How does a small helical protein grip a surface where greasy strand residues lie between an acidic loop and a tail bearing a tryptophan? That is the problem posed by this site on 8-oxo-dGTP diphosphatase from unclassified Gammaproteobacteria.

Here is the target: MSWELQLIHVIVGILANSEGKLLITQRPPDKPYAGYWEFPGGKVELDEDPRAALARELKEELGINVLVAESWQQCTHAYPDKTVFLDVWKVTQYQGRPQGREGQELRWVLPGEIKRMHILEGNYQLIERLVAASLCGVGC

And here is our starting minibinder, 94 residues long: SMSEKEEMKKAMEEAYEFMEGVVEEVEKSGNKKNLIIAKRARKLMKKELEKNPDEFFKLYKEYKKKGYLSSKLNVRLFQKFLEEAKKELEEEEQ

Predicted structure:
Amino acid sequence: MSWELQLIHVIVGILANSEGKLLITQRPPDKPYAGYWEFPGGKVELDEDPRAALARELKEELGINVLVAESWQQCTHAYPDKTVFLDVWKVTQYQGRPQGREGQELRWVLPGEIKRMHILEGNYQLIERLVAASLCGVGC
Amino acid sequence: SMSEKEEMKKAMEEAYEFMEGVVEEVEKSGNKKNLIIAKRARKLMKKELEKNPDEFFKLYKEYKKKGYLSSKLNVRLFQKFLEEAKKELEEEEQ
């Protein structure tokens, strides 16, 4: 048996509206894990800065121009065929109205409600952290 | 401002935390072959960082100067040692 393990660097963008709802996207029918929900983002390309990758992916997927984003959290998830390092950024300012430019459906959903959706496993840790952050009031 | 010694210590700590995080998630996955590879890569990377800390810190500063985050360097290094781990394990199987 061959020894194979890939580590993939993925950036993820967290967009929140004034109601505390987060933007999630549904994978289109012609991709692996079709129908699963996830936060927008994608692979960091070779020699690409993660902040630049975030801007590029959100422009391609959502049609928005990222103005201000802050690194927030990082987590790792191991799938059977690859391991993903999630580099999570809060997008606090952008231009444009998010639209599913690659055929994906978009929803604005409260963190607690996201847990009940058909979510990619690699996003479970992130969702738990987002739920914890939304329940933590002033002084956290 | 942070001294170079303090910054180097932080960079090393971040690299160790990164490696441990990857191995932990691979362990949770239950894939025993992937865990063996990940642990070997961690061993190789730790050995290199401990043997050549100044070279690691030079790379860290070069990435920072170009505007890259330390996570970019740590991912790149671990990917390199995954390839080395694969080669070692294949040789051990003959």

Every structure and every outcome here is predicted computationally, not measured. Mutated residues are always the binder's, and the partners they touch are the target's. Each trial is compared with the working design, the best so far, and its mutations are dropped unless we say otherwise.

We begin with Y68D and V75M. Y68 hydrogen-bonds to the target's D47 backbone and rests against D49, while V75 touches H9 and F85. The modelled interaction gets much weaker. M75 additionally reaches L7 and I8, but D68 puts a negative charge beside D49, and repulsion probably outweighs the extra packing.

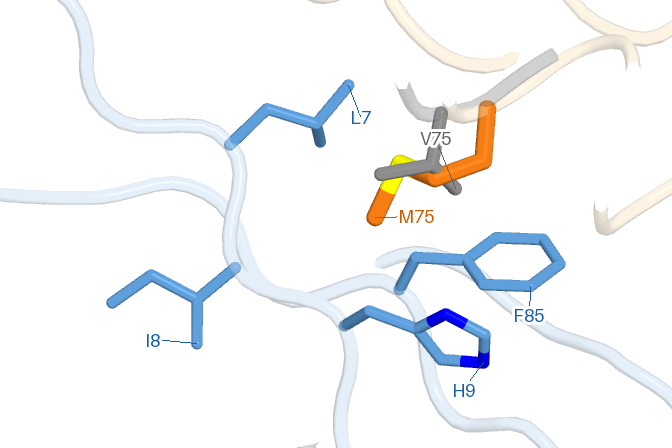
V75M beside target L7, I8, H9 and F85, with the old side chain gray, the new orange and target residues blue. Throughout, dashed lines are the polar contacts of just the one model drawn; a bond that most other predictions lack is treated as absent in the text.

Next come L69F and L89F. L69 lies against P50 and W89, and L89 against W3. The pair ranks lower. F69 keeps its partners, but F89 leaves W3, and other binder contacts to that tryptophan go too, which may explain the loss.

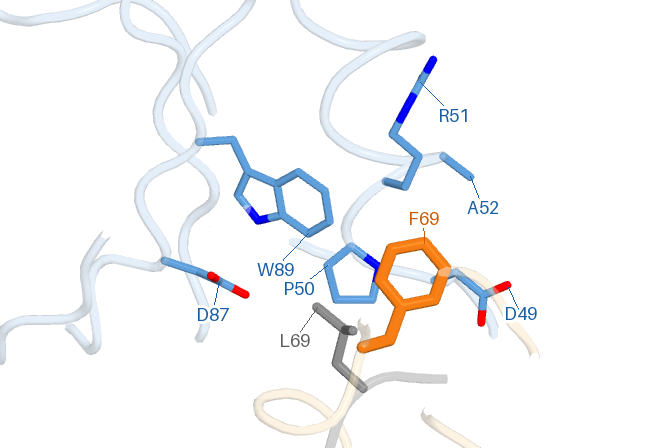
L69F near target P50 and W89.

Now pair L89F, at the W3 contact, with S29M, where serine only grazes A78. The calculation disfavors this. M29 reaches A78, Y79 and P80, yet binder positions 36, 37 and 89 all lose W3, apparently a poor exchange.

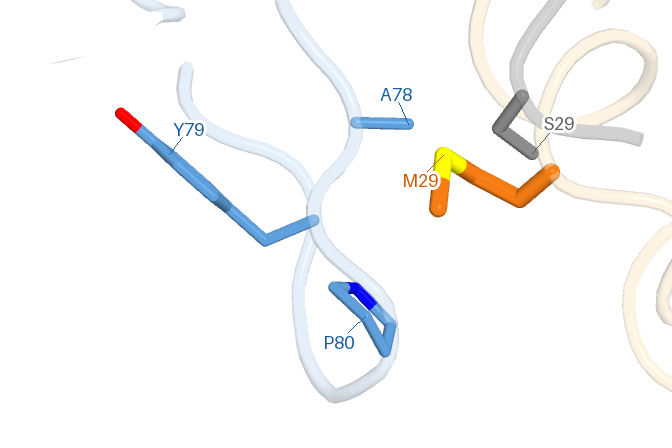
S29M beside target A78, Y79 and P80.

Take E17K and I37V. E17 has no steady partner, and I37 touches W3, E4 and L5. These mutations are predicted to strengthen binding, and both enter the working design. V37 retains W3 and L5, and binder L82 gains L7. Perhaps the smaller side chain lets the helices settle, though neither mutation is tested alone.

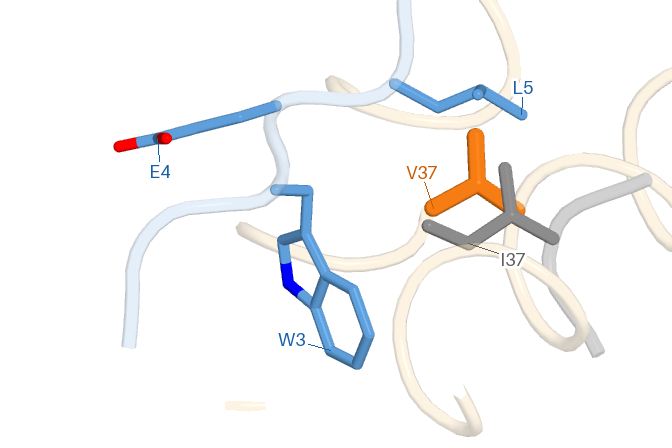
I37V with target W3, E4 and L5.

What about E25L and F78R? E25 sits against T76, and F78 against L7. The variant ranks far lower. L25 keeps T76, and R78 hydrogen-bonds to the L7 and V44 backbones, but the pose shifts and binder F18 loses L7 and F85. A charge probably fits this greasy patch badly.

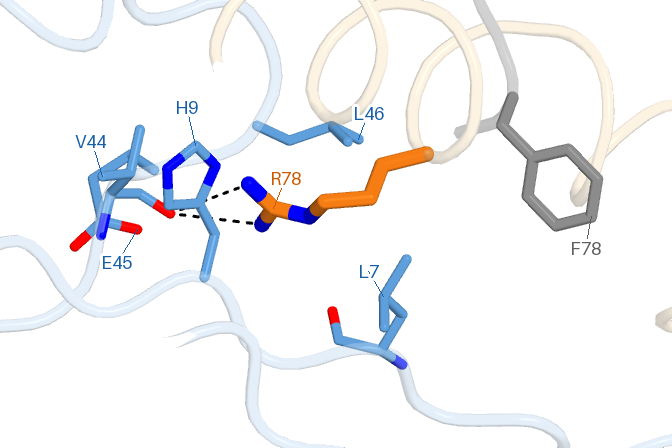
F78R near target L7, H9 and V44, with the old binder laid onto the new pose.

The next trial combines G21S, at a position without steady contact, and L69F, whose leucine touches W89. Predicted binding is essentially unchanged. S21 brushes T76, and F69 meets the target's S71 and W89, seemingly to little effect.

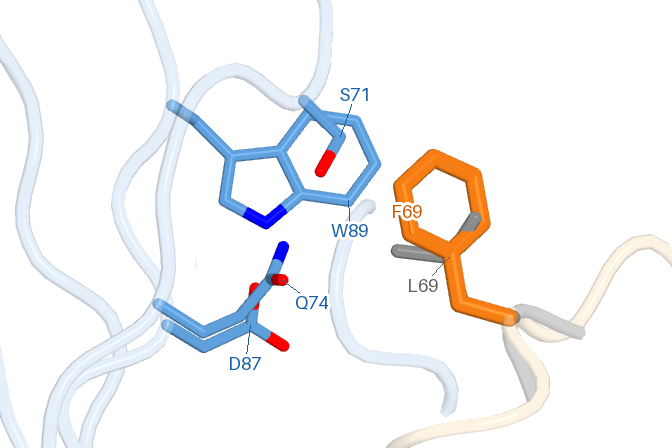
L69F beside target S71 and W89.

With E25N and F78Y, we return to the residues touching T76 and L7. The result is computed to be unfavorable. N25 adds a hydrogen bond to the T76 backbone and Y78 keeps L7, but binder L82 loses L7. Either the missing charge or a hydroxyl in nonpolar surroundings could be responsible.

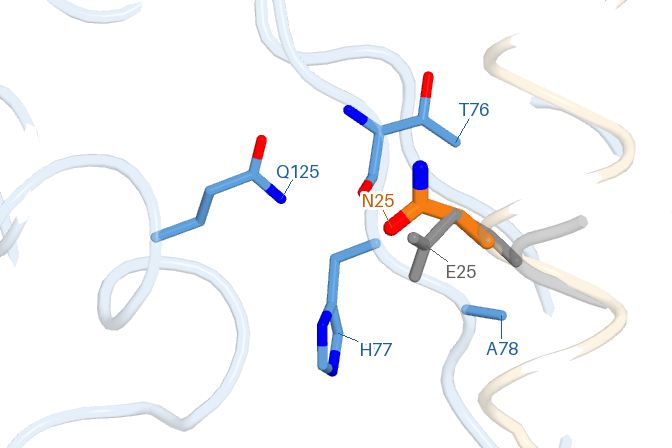
E25N with target T76, H77 and Q125.

Now L69F, at the W89 contact, comes with K43E, whose lysine has no steady partner. The modelled interaction gets stronger, so we keep both. Neither new side chain holds a steady contact, although binder S71 gains a hydrogen bond to D87 and binder E25 meets H77. The contacts at the mutated positions do not explain this gain.

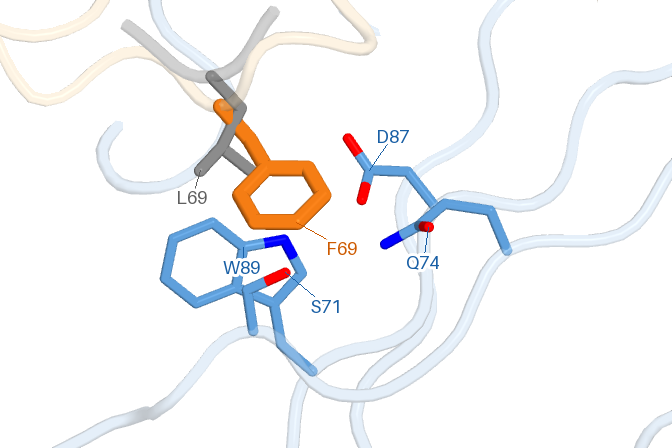
L69F near target S71, D87 and W89.

Consider F18K and F78Y, replacing rings that touch F85 and L7, respectively. The calculation strongly disfavors them. Y78 touches both L7 and F85, while K18 leaves F85 to hydrogen-bond with Q74. Losing nonpolar cover at position 18 is a plausible cost.

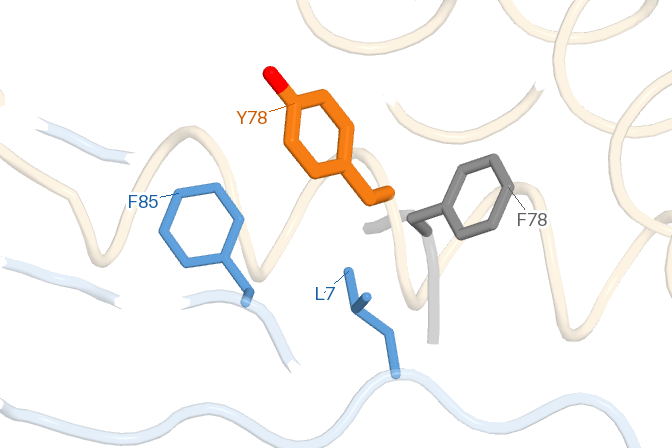
F78Y beside target L7 and F85.

Then we have L82A and K86I. L82 rests on L5, and K86 lies along W3 and E4 while hydrogen-bonding to the L5 backbone. This pair is predicted to weaken binding greatly. A82 scarcely reaches L5, and I86 keeps the packing without the hydrogen bond. Both losses may matter.

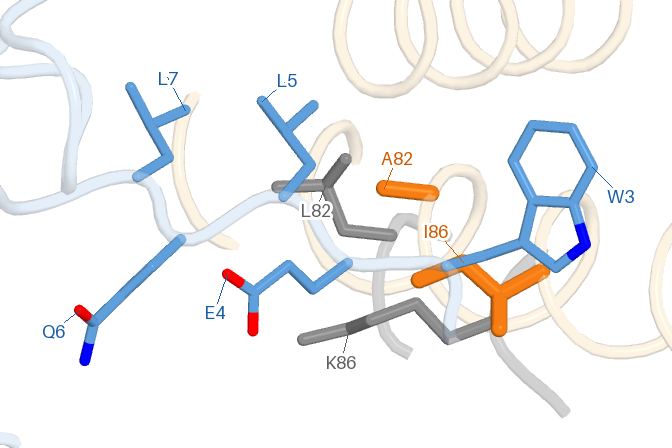
K86I and L82A with target W3, E4 and L5.

K86S changes that same lysine, alongside V26I, where valine skims A78 and T83. The ranking holds about level. I26 makes only glancing contacts, while S86 touches W3 and hydrogen-bonds to its backbone. A small polar residue may therefore stand in for lysine.

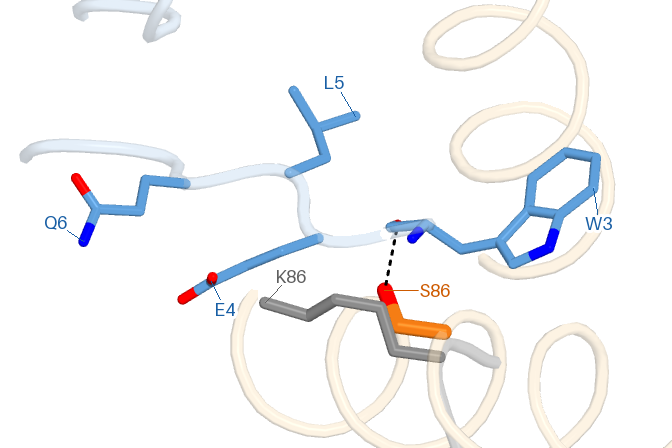
K86S near target W3, E4 and L5.

In F18A with E25K, the old residues touch F85 and the T76–H77 stretch, respectively. The modelled interaction becomes far weaker. A18 loses steady contact, and K25 merely grazes T76 and A78. A new salt bridge from binder K66 to D49 apparently cannot make up for the looser hold on the strands.

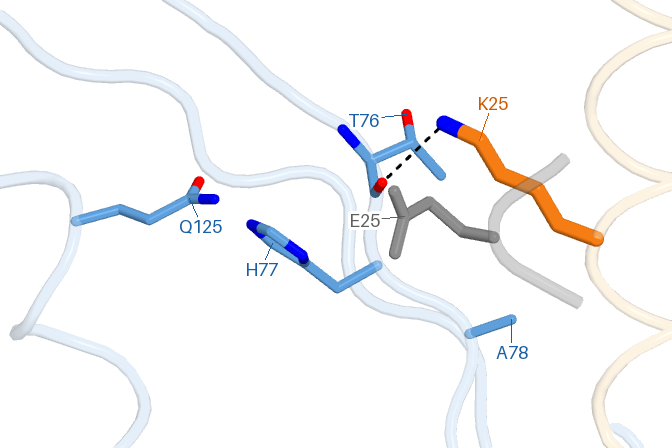
E25K beside target T76, H77 and A78.

Turn to R76M and K86R. R76 forms a salt bridge with D47, and K86 holds the tail from W3 to L5. This variant ranks lower. R86 bonds to the W3 backbone, much as serine did, while M76 has no steady partner, so suspicion falls on the lost salt bridge.

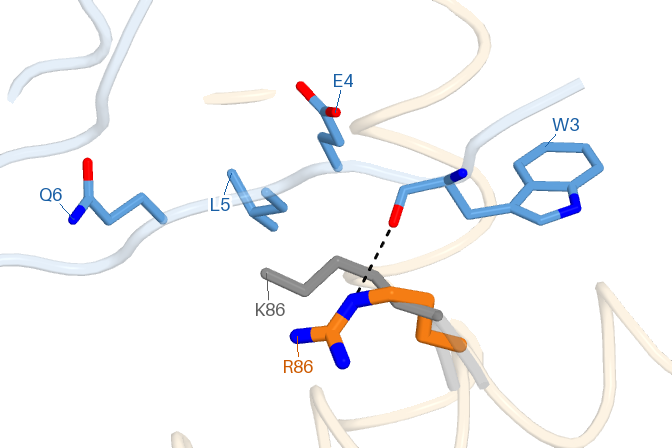
K86R with target W3, E4 and L5.

Next are F18L and Q79A. F18 touches F85, and Q79 hydrogen-bonds to the L7 backbone. Together they are computed to be unfavorable. L18 keeps F85, but A79 loses contact, making the missing hydrogen bond the likelier cause.

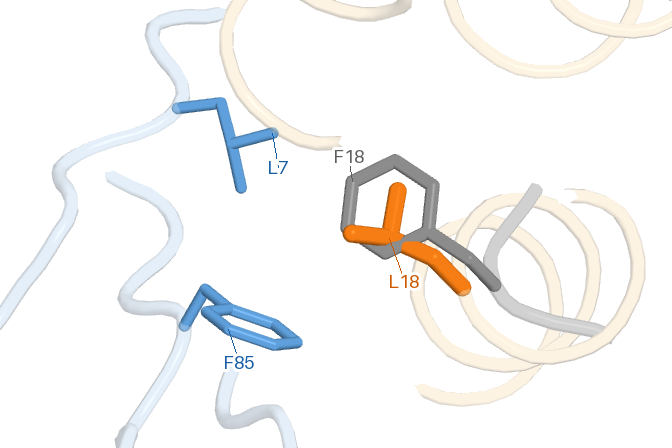
F18L near target L7 and F85.

K33M and K86Y replace lysines that flank W3 and hydrogen-bond to the backbone at S2 and L5, respectively. Predicted binding weakens sharply. Both replacements still touch W3, but those bonds vanish, and binder I36 and E93 lose the tryptophan. Packing alone seems insufficient to hold this tail.

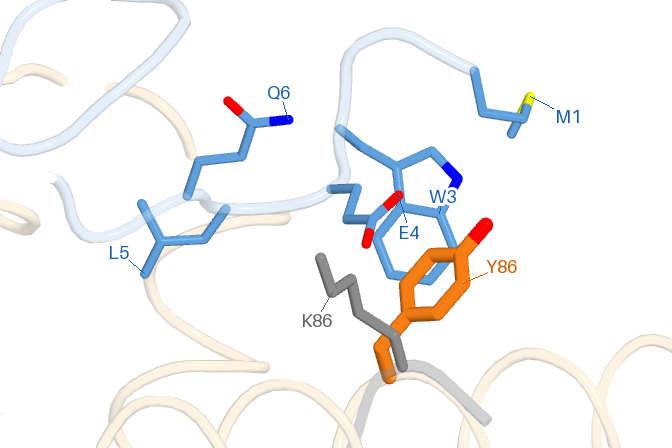
K86Y beside target W3, E4 and L5.

Now take F18V and N34D, at residues touching F85 and L5, respectively. The calculation favors the pair, and both join the working design. Each keeps its partner, while binder V75 and Q79 gain packing against L7. A compact nonpolar residue at 18 may allow a closer fit, but we cannot separate its effect from the aspartate's.

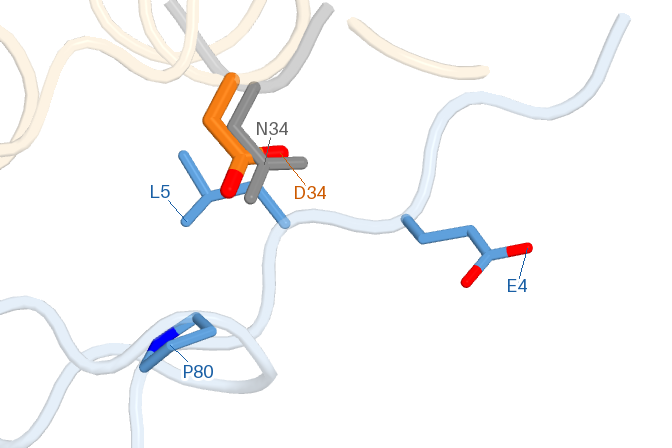
N34D with target E4, L5 and P80.

We move to E25R and F78N. E25 touches T76 and H77 and hydrogen-bonds to Q125, while F78 covers L7. The variant ranks far lower. No reliable pose emerges, so there are no contacts to read, though reversing a charge and removing a greasy ring could each hurt.

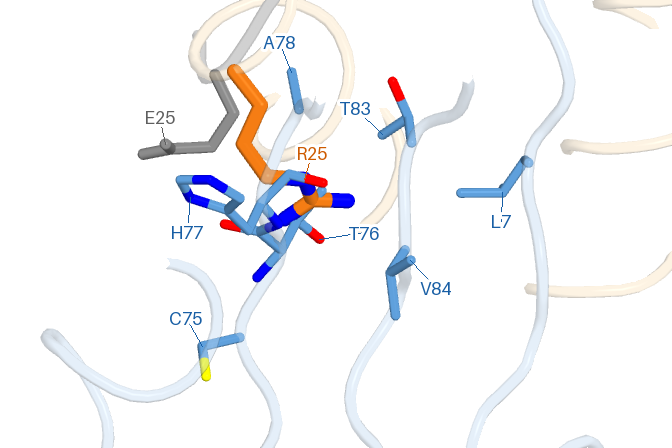
E25R near target T76, H77 and A78, with the variant laid onto the earlier design's pose.

L89F and E93G both alter neighbors of W3, to which E93 also hydrogen-bonds. The modelled interaction gets weaker. F89 does touch W3 here, but G93 does not, and binder K33 loses its bond to S2. Glycine removes a partner for the tryptophan and may also fray the helix end.

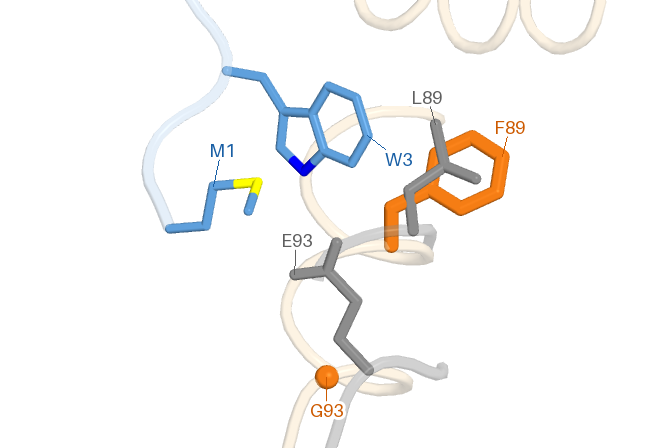
L89F and E93G beside target M1 and W3.

Consider V37I and K72L. V37 touches W3 and L5, while K72 rests on P50 and hydrogen-bonds to the backbones of E45, L46 and E48. The pair is predicted to weaken binding. I37 keeps its partners, but L72 retains only P50. Leucine's side chain cannot donate hydrogen bonds, a likely cost, although undoing I37V may contribute.

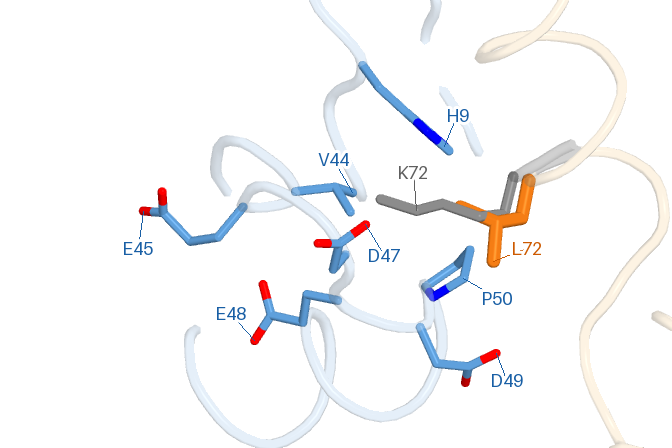
K72L with target E45, E48 and P50.

The best design overall thus carries E17K, F18V, N34D, I37V, K43E and L69F. It ranks far higher than the start, and its interface is predicted with confidence.

Here is its sequence: SMSEKEEMKKAMEEAYKVMEGVVEEVEKSGNKKDLIVAKRARELMKKELEKNPDEFFKLYKEYKKKGYFSSKLNVRLFQKFLEEAKKELEEEEQ

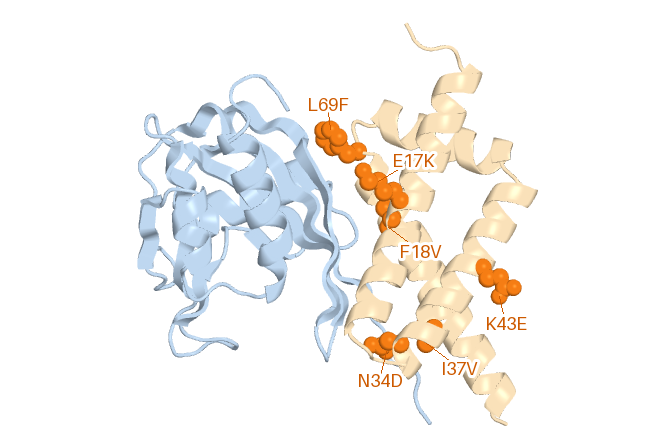
The final complex, with the target pale blue, the binder pale orange and side chains that differ from the start as orange spheres.

So what does this target want? On its strands, the predictions favor nonpolar cover for L7 and F85, supplied by binder V18, V22, V75 and F78. Polar residues border that patch: binder Q79 bonds to the L7 backbone, binder S71 to D87, and binder E25 to Q125. At the acidic loop, the predictions favor positive hydrogen-bond donors, as in binder K72 and R76. Along the tail, they favor surrounding target W3 with binder K33, I36, V37, L89 and E93, covering target L5 with binder L82, and keeping a side chain at 86 that can bond to backbone.

Because the mutations came in pairs, the warnings remain inferences. The calculations argue against an acid beside target D49, charges in the greasy patch, replacing binder E25, phenylalanine at binder position 89, and trading hydrogen bonds to the target's backbone for packing alone.